Mutating a minibinder against an anti-anti-sigma factor

The target was the anti-anti-sigma factor of Prauserella marina.

Target sequence: METLVRGRGMFSITVAHTSTGCALVTVVGEIDAGSMIELGPELERLPDGVSTAVVVDLSRVPYCSCSGVGMFVELLSRTRHDGVPLALVIGTHAVRRAFEVLDVSRLFAIRDDHTSALSAVRMAA

Starting binder, the first template: PPRRRSAAERRRDNREIGRAFLTMIRRLYEARRRGDEELLEDMEPFDPSRLVRFFLRFLRRVASQ

Modelled complex:
């Protein structure tokens, strides 16, 4: 545990803006009802009116609940409404499967790392 | 600027997203009926209310467009 909130649970979210204007959201830890209390408000700020694209990096997320998948579908609806491309970085089998069994994978640009996700949203812009 | 979408594109996106929410909800109920513990792992007791609330937020946004 190198950079994360300590205490009763480990979950972190950071938001950075790339030099090209993309909002890069990095999530570490499990996405469940508890962590969504912290993650939900941060995602509600997106699209933020200035970013040209959004990338959510879930490569350090080992588990995502079904309601967590729904949260990302709702984010997708907002980014599409504003014409802001969205890509997800998914690195674990468990999270990929959650999106697959809920039949929403095809809605998203899903990539293995944030570099390819950034490339994907630049092409879509 | 990242947004230049036609009304037709917005309607198509809204239908696709709405269908996705309905499909997710249906798959949860199908998984419950089959006893698919993998999909239902953190839903004991079975409670789709959080997913439904995201769907309702989506619907309210569409209605305000």
């Amino acid at each position: 545990m190198e950079t994360l909130v300590r205490g009763r649970g480990m979950f972190s979210i950071t938001v950075a803006h790339t030099s090209t204007g993309c909002a890069l959201v990095t999530v570490v830890g499990e996405i469940d009802a508890g962590s969504m209390i912290e993650l939900g408000p941060e995602l509600e700020r997106l699209p933020d009116g200035v970013s040209t694209a959004v990338v959510v990096d879930l490569s350090r997320v080992p588990y995502c609940s079904c309601s967590g998948v729904g949260m990302f579908v709702e984010l997708l609806s907002r980014t599409r409404h504003d014409g802001v491309p969205l890509a997800l970085v998914i690195g674990t089998h468990a999270v990929r499967r959650a999106f697959e069994v809920l039949d929403v994978s095809r809605l998203f640009a899903i990539r293995d790392d944030h570099t390819s996700a950034l490339s994907a949203v630049r092409m879509a812009a | 600027p990242p947004r230049r979408r036609s009304a037709a594109e917005r309607r198509r996106d809204n239908r696709e997203i709405g269908r996705a929410f309905l499909t997710m909800i249906r798959r949860l109920y199908e998984a419950r009926r089959r006893g698919d513990e993998e999909l239902l792992e953190d839903m004991e007791p079975f409670d789709p209310s959080r997913l439904v609330r995201f769907f309702l937020r989506f619907l309210r946004r569409v209605a305000s467009q």

Every structure and binding outcome described here was predicted by computation rather than measured.

As a result of p.Met24Val/p.Arg50Lys, much predicted affinity was lost. Binder Met24 had lain against target Gly70, Val73, Leu102 and Val104, whereas the shorter valine reached only Leu102. Lys50 kept target Ser67 and exchanged Ala33 for Met36. Underfilling the hydrophobic patch was the likelier cause, and the template was retained.

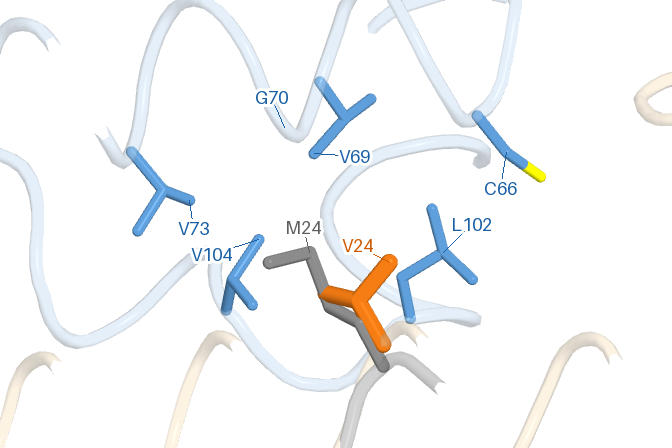
The p.Met24Val site with target Gly70, Val73, Leu102 and Val104; in close-ups the old side chain is gray, the new one orange and target residues blue. In every panel, a dashed line is a polar contact in that particular model; the discussion ignores those that don't recur across predictions.

With p.Arg5Val/p.Asp13Asn, predicted binding improved, and this variant became the template. Val5 gave up a hydrogen bond to the backbone of target Arg80, while Asn13 still rested on that arginine but no longer formed a salt bridge. These losses did not explain the gain.

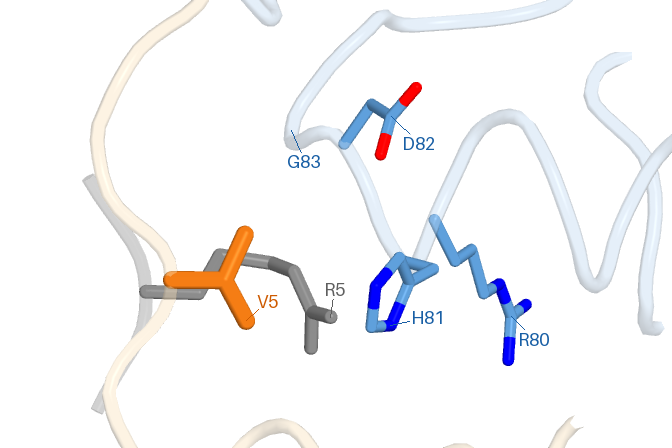
The p.Arg5Val site with target Arg80, His81, Asp82 and Gly83.

Under p.Pro1Val/p.Arg61Tyr, the modelled interaction was disfavoured. Binder position 1 only grazed the target either way. Arg61, however, had formed a salt bridge with target Glu74 and a hydrogen bond with Ser77, and tyrosine merely leaned on His81. A long, charged side chain probably suited this polar surface better.

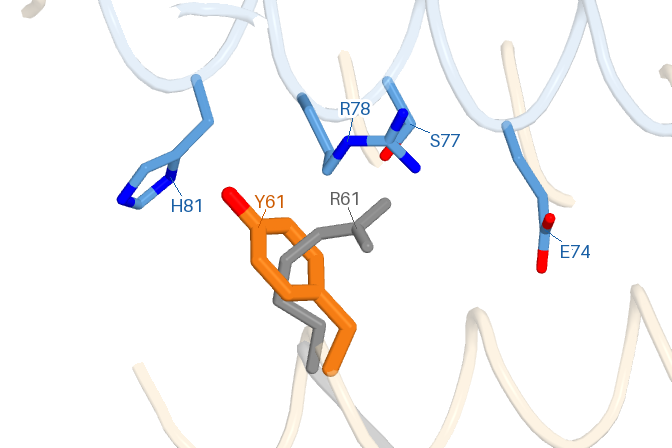
The p.Arg61Tyr site with target Glu74, Ser77, Arg78 and His81.

The mutations p.Phe21Gln/p.Glu38Asp rendered the binder far less sticky in the prediction. Phe21 had covered target Val73 and Glu74. Glutamine hydrogen-bonded to Glu74 but left Val73, as did binder Ile17. Since Asp38 preserved the salt bridge to target Arg97, the loss of nonpolar cover seemed the main cost.

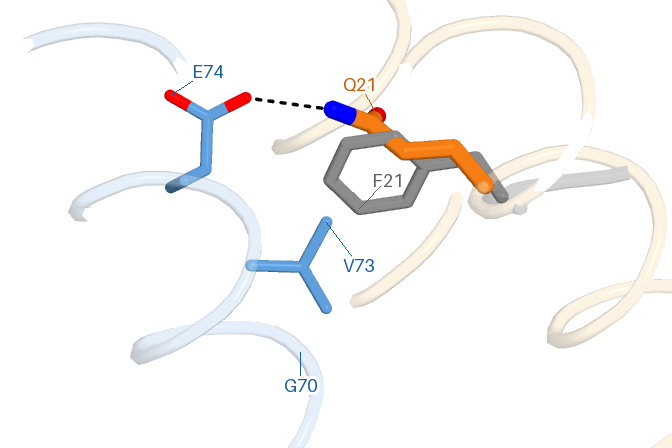
The p.Phe21Gln site with target Gly70, Val73 and Glu74.

In a word, the prediction for p.Ile17Glu/p.Phe54Met was worse. Ile17 had nestled against target Val73, Leu76 and Ser77. Glutamate bonded to Ser77 and Arg80 but abandoned the two hydrophobic residues, apparently a poor exchange. Met54 kept most of the phenylalanine's partners, trading target Met36 for Ser67.

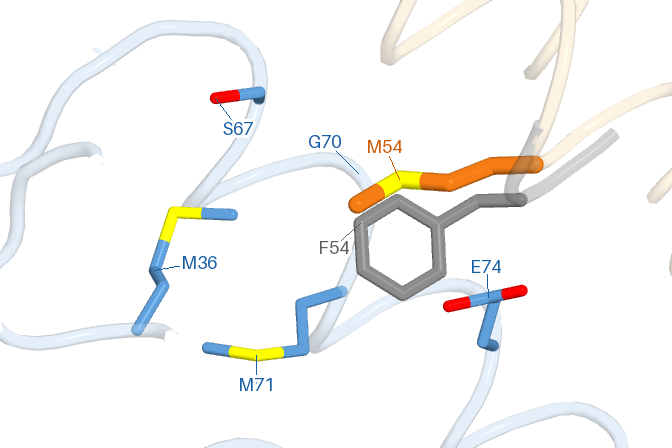
The p.Phe54Met site with target Met36, Ser67, Gly70, Met71 and Glu74.

As a result of p.Asn13Asp/p.Glu44Lys, predicted affinity was neither gained nor lost, and the template stood. Asp13 restored the salt bridge to target Arg80, while Lys44 lost the binder loop's hydrogen bonds to target Ala33, Tyr63 and Ser65. Either the effects cancelled or neither mattered much.

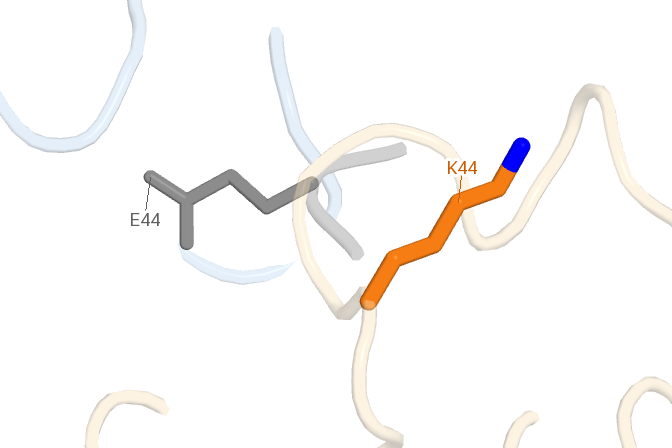
The p.Glu44Lys site, with the old binder laid onto the new pose and no target residue close enough to be drawn.

With p.Arg27Lys/p.Arg57Asn, predicted binding was essentially untouched. Lys27 still lay along target Val101 and Leu102, but lacked the arginine's salt bridge to Asp103 and hydrogen bond to the Val101 backbone. Asn57 lost a salt bridge to the target's Glu44. Both ion pairs appeared dispensable, as solvent-exposed ones often are.

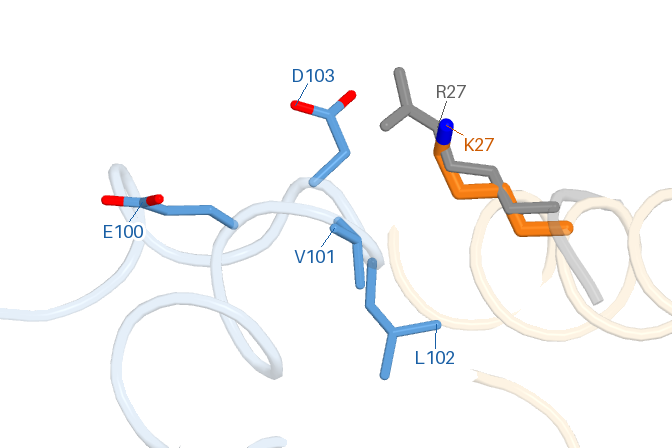
The p.Arg27Lys site with target Glu100, Val101, Leu102 and Asp103.

Under p.Leu51Val/p.Phe54Met, the modelled interaction was about as favourable as the template's. Val51 settled against target Ser67, which leucine had only brushed, and Met54 again contacted Ser67, Gly70, Met71 and Glu74. This tolerance of methionine pointed to p.Ile17Glu as the source of the earlier decline.

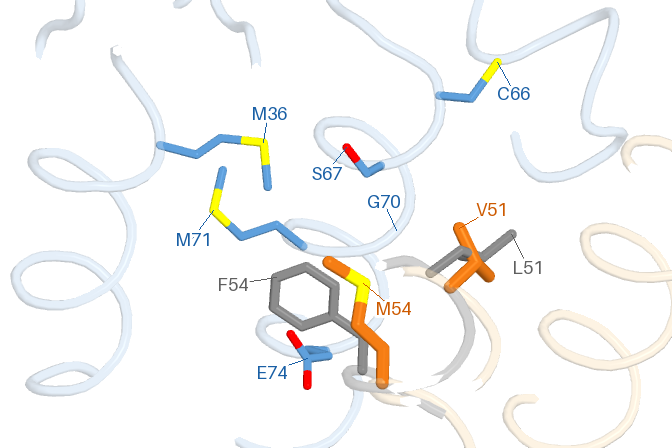
The p.Leu51Val and p.Phe54Met sites with target Cys66, Ser67, Gly70, Met71 and Glu74.

The mutations p.Asp42Phe/p.Arg50Asp made the binder stickier in the prediction and were carried forward. Asp42 had paired with target Arg97. Phenylalanine instead spread across Tyr63, Ala94, Arg97, Ala98 and Val101, and its backbone hydrogen-bonded to Tyr63 and Cys66. Asp50 largely withdrew from target Ala33 and Ser67. Filling a mostly nonpolar hollow with an aromatic ring plausibly drove the gain, although neither mutation was tested alone.

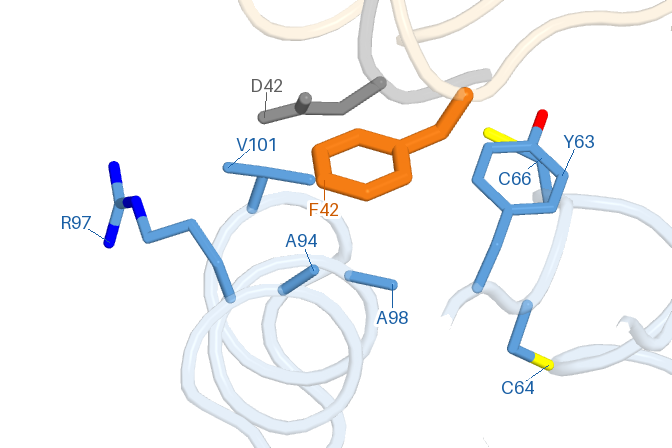
The p.Asp42Phe site with target Tyr63, Cys66, Ala94, Arg97, Ala98 and Val101.

The computed verdict on p.Leu28Tyr/p.Glu38Gly was worse. Tyr28 touched target Cys66 as leucine had. Gly38 forfeited the salt bridge to target Arg97 and the contact with Val101, and binder Phe42 lost its backbone bond to Tyr63. Glycine may also have loosened the helix bearing both positions.

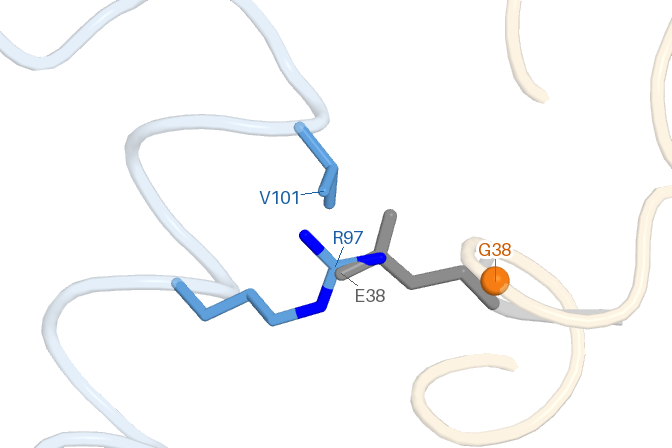
The p.Glu38Gly site with target Arg97 and Val101.

As a result of p.Pro2Leu/p.Glu38Ile, predicted affinity fell. Leu2 kept the proline's contact with target Val84, but binder Arg3 lost its backbone bond to Gly83. Ile38 scarcely reached target Arg97 or Val101, and binder Phe42 slipped off Ala94. This second decline without Glu38 suggested that its charge and reach were useful.

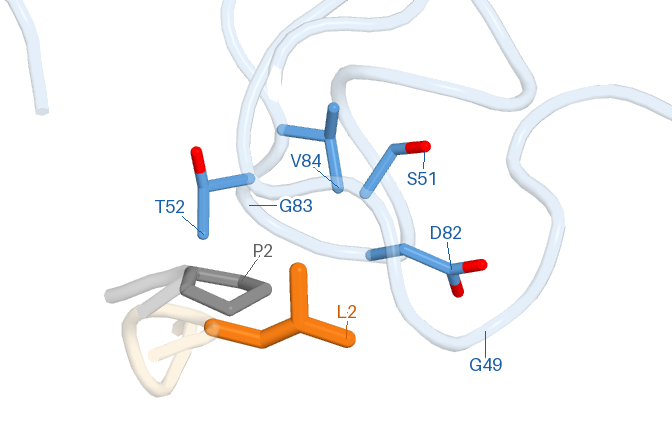
The p.Pro2Leu site with target Thr52, Gly83 and Val84.

With p.Glu44Ser/p.Phe54Gln, predicted binding hardly changed, and neither mutation was kept. Ser44 let go of target Asp32, Ala33 and Ser65. Gln54 left target Met71 but stayed on Gly70 and Glu74 and hydrogen-bonded to the Ser67 backbone, while binder Asp47 engaged Cys66 and Ser67. The new polar contacts may have offset those lost.

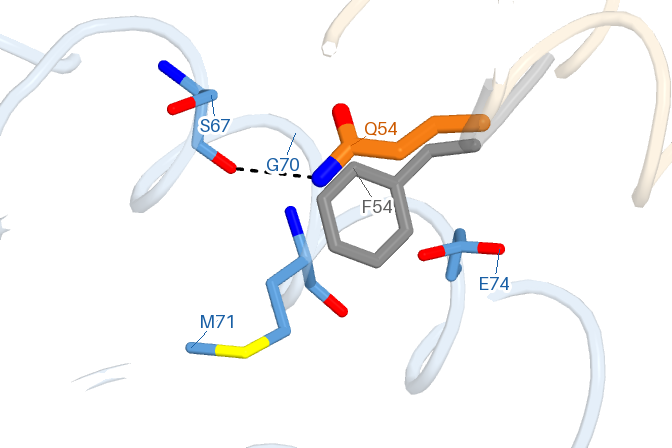
The p.Phe54Gln site with target Ser67, Gly70, Met71 and Glu74.

Under p.Leu51Tyr/p.Arg57Tyr, the modelled interaction was strongly disfavoured. Tyr51 pressed on target Cys66 and Gly70, which leucine had only skimmed, and hydrogen-bonded to the Cys66 backbone. Tyr57 lost the salt bridge to the target's Glu44 and most contact with Glu74. Because Asn57 had been tolerated without that bridge, crowding at position 51 was a possible cause, though the contacts did not establish it.

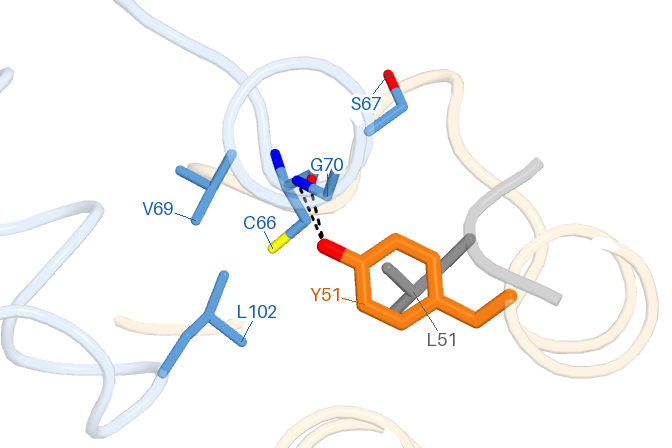
The p.Leu51Tyr site with target Cys66, Ser67, Gly70 and Leu102.

The mutations p.Val5Glu/p.Met43Leu left the binder less sticky in the prediction. Both positions remained marginal, Glu5 near target Arg80 and His81, and Leu43 near Tyr63 and Cys66. Binder Glu44 came close to the like-charged target Asp32, but the contacts offered no clear explanation.

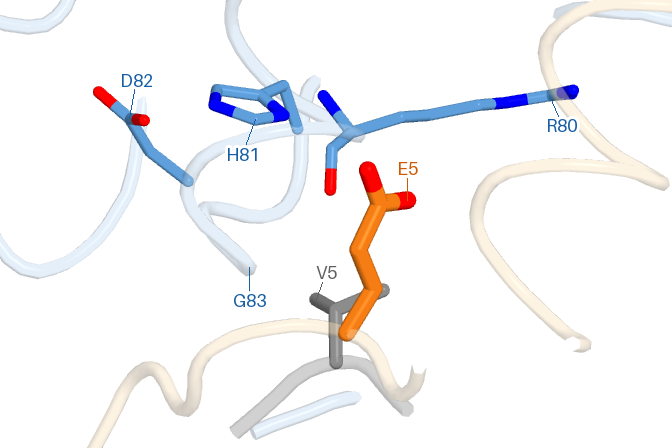
The p.Val5Glu site with target Arg80, His81, Asp82 and Gly83.

In a word, the prediction for p.Glu16Asp/p.Phe54Tyr was neutral. The shorter Asp16 lost both the salt bridge to target Arg80 and the contact with Leu107. Tyr54 kept the phenylalanine's partners and added target Met36. Position 54 again seemed accommodating, and the template remained.

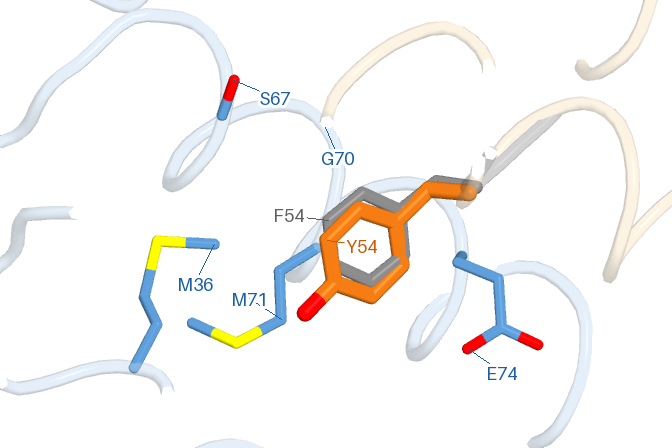
The p.Phe54Tyr site with target Met36, Gly70, Met71 and Glu74.

As a result of p.Arg3Glu/p.Phe58Met, predicted affinity declined. Glu3 lost the backbone hydrogen bond to target Gly83, which binder Arg4 now engaged, and Pro2 left target Val84. Met58 hardly reached target Ser77, where the phenylalanine ring had rested. Either loss could have been responsible.

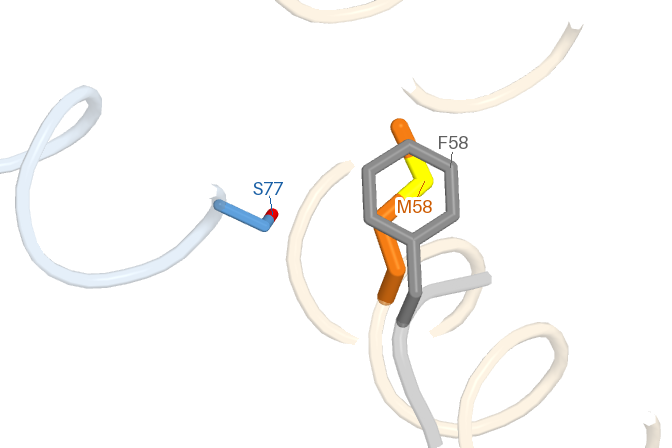
The p.Phe58Met site with target Ser77.

With p.Leu28Met/p.Phe54Gln, predicted binding improved, and the variant became the template. Met28 kept the contact with target Cys66, and Gln54 again traded Met71 for a hydrogen bond to the Ser67 backbone. Binder Met24 regained target Gly70, and Asp47 bonded to the Cys66 backbone, although Arg57 lost its bridge to the target's Glu44. Gln54 had brought no gain alongside Ser44, so the benefit may have depended on Met28 or on retaining binder Glu44.

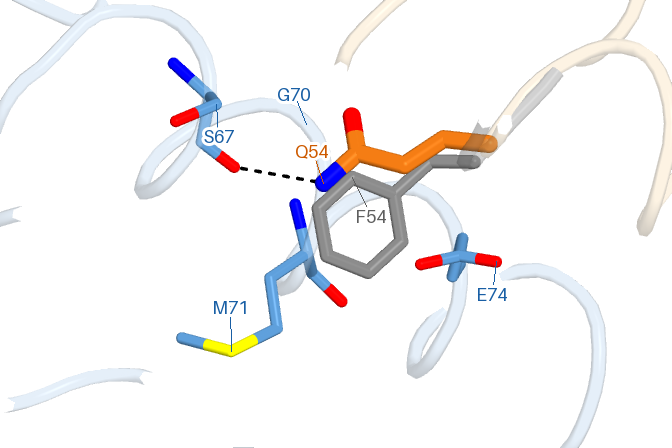
The p.Phe54Gln site with target Ser67, Gly70, Met71 and Glu74.

Under p.Asp50Glu/p.Gln65Met, the modelled interaction was practically unaffected. The longer Glu50 reached target Ser67, and Met65 rested on His81 as glutamine had. These small adjustments were not carried forward.

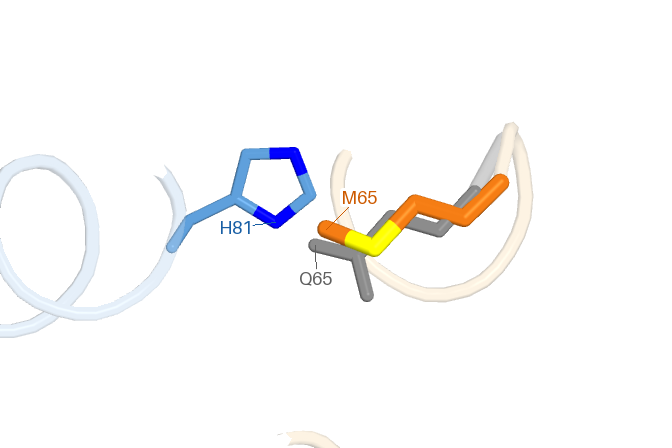
The p.Gln65Met site with target His81.

The mutations p.Arg27Tyr/p.Leu39Trp rendered the binder far less sticky in the prediction. Tyr27 lay on target Val101 and Leu102 without the arginine's polar bonds, much like the tolerated lysine. Trp39 still touched Val101, but binder Glu41 lost its backbone bond to target Tyr63, and Phe42 lost its packing on Tyr63 and its bond to Cys66. The bulky rings may have pried this region away.

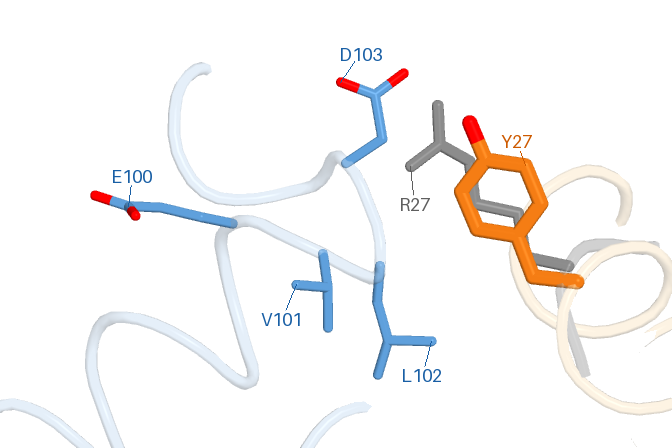
The p.Arg27Tyr site with target Glu100, Val101, Leu102 and Asp103.

The best design was therefore p.Arg5Val/p.Asp13Asn/p.Leu28Met/p.Asp42Phe/p.Arg50Asp/p.Phe54Gln, predicted to bind far better than the start, with a confidently modelled interface.

Final sequence: PPRRVSAAERRRNNREIGRAFLTMIRRMYEARRRGDEELLEFMEPFDPSDLVRQFLRFLRRVASQ

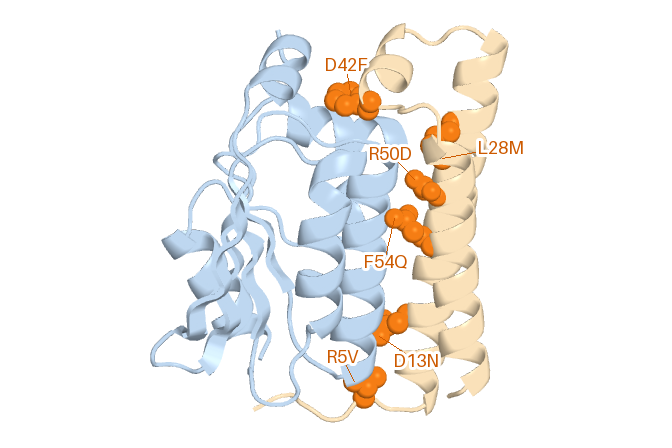
The final complex, with the target pale blue, the binder pale orange and side chains that differ from the start as orange spheres.

Because the mutations came in pairs, individual roles remained inferences. The predictions favoured a hydrophobic core of binder Ile17, Phe21 and Met24 over target Val73, Leu76, Leu102 and Val104, together with an aromatic residue at position 42 among target Tyr63, Ala94, Ala98 and Val101. At the edges they favoured Glu38 opposite target Arg97 and Arg61 beside Ser77. Position 54 accepted aromatic, methionine or amide side chains, with glutamine, accompanied by Met28, in the best design. The salt bridges from binder positions 13, 16, 27 and 57 appeared expendable. The changes to avoid, on these predictions, were shorter or polar residues in the core, removal of the acid at position 38, and large rings at positions 27 and 39 or at 51 and 57.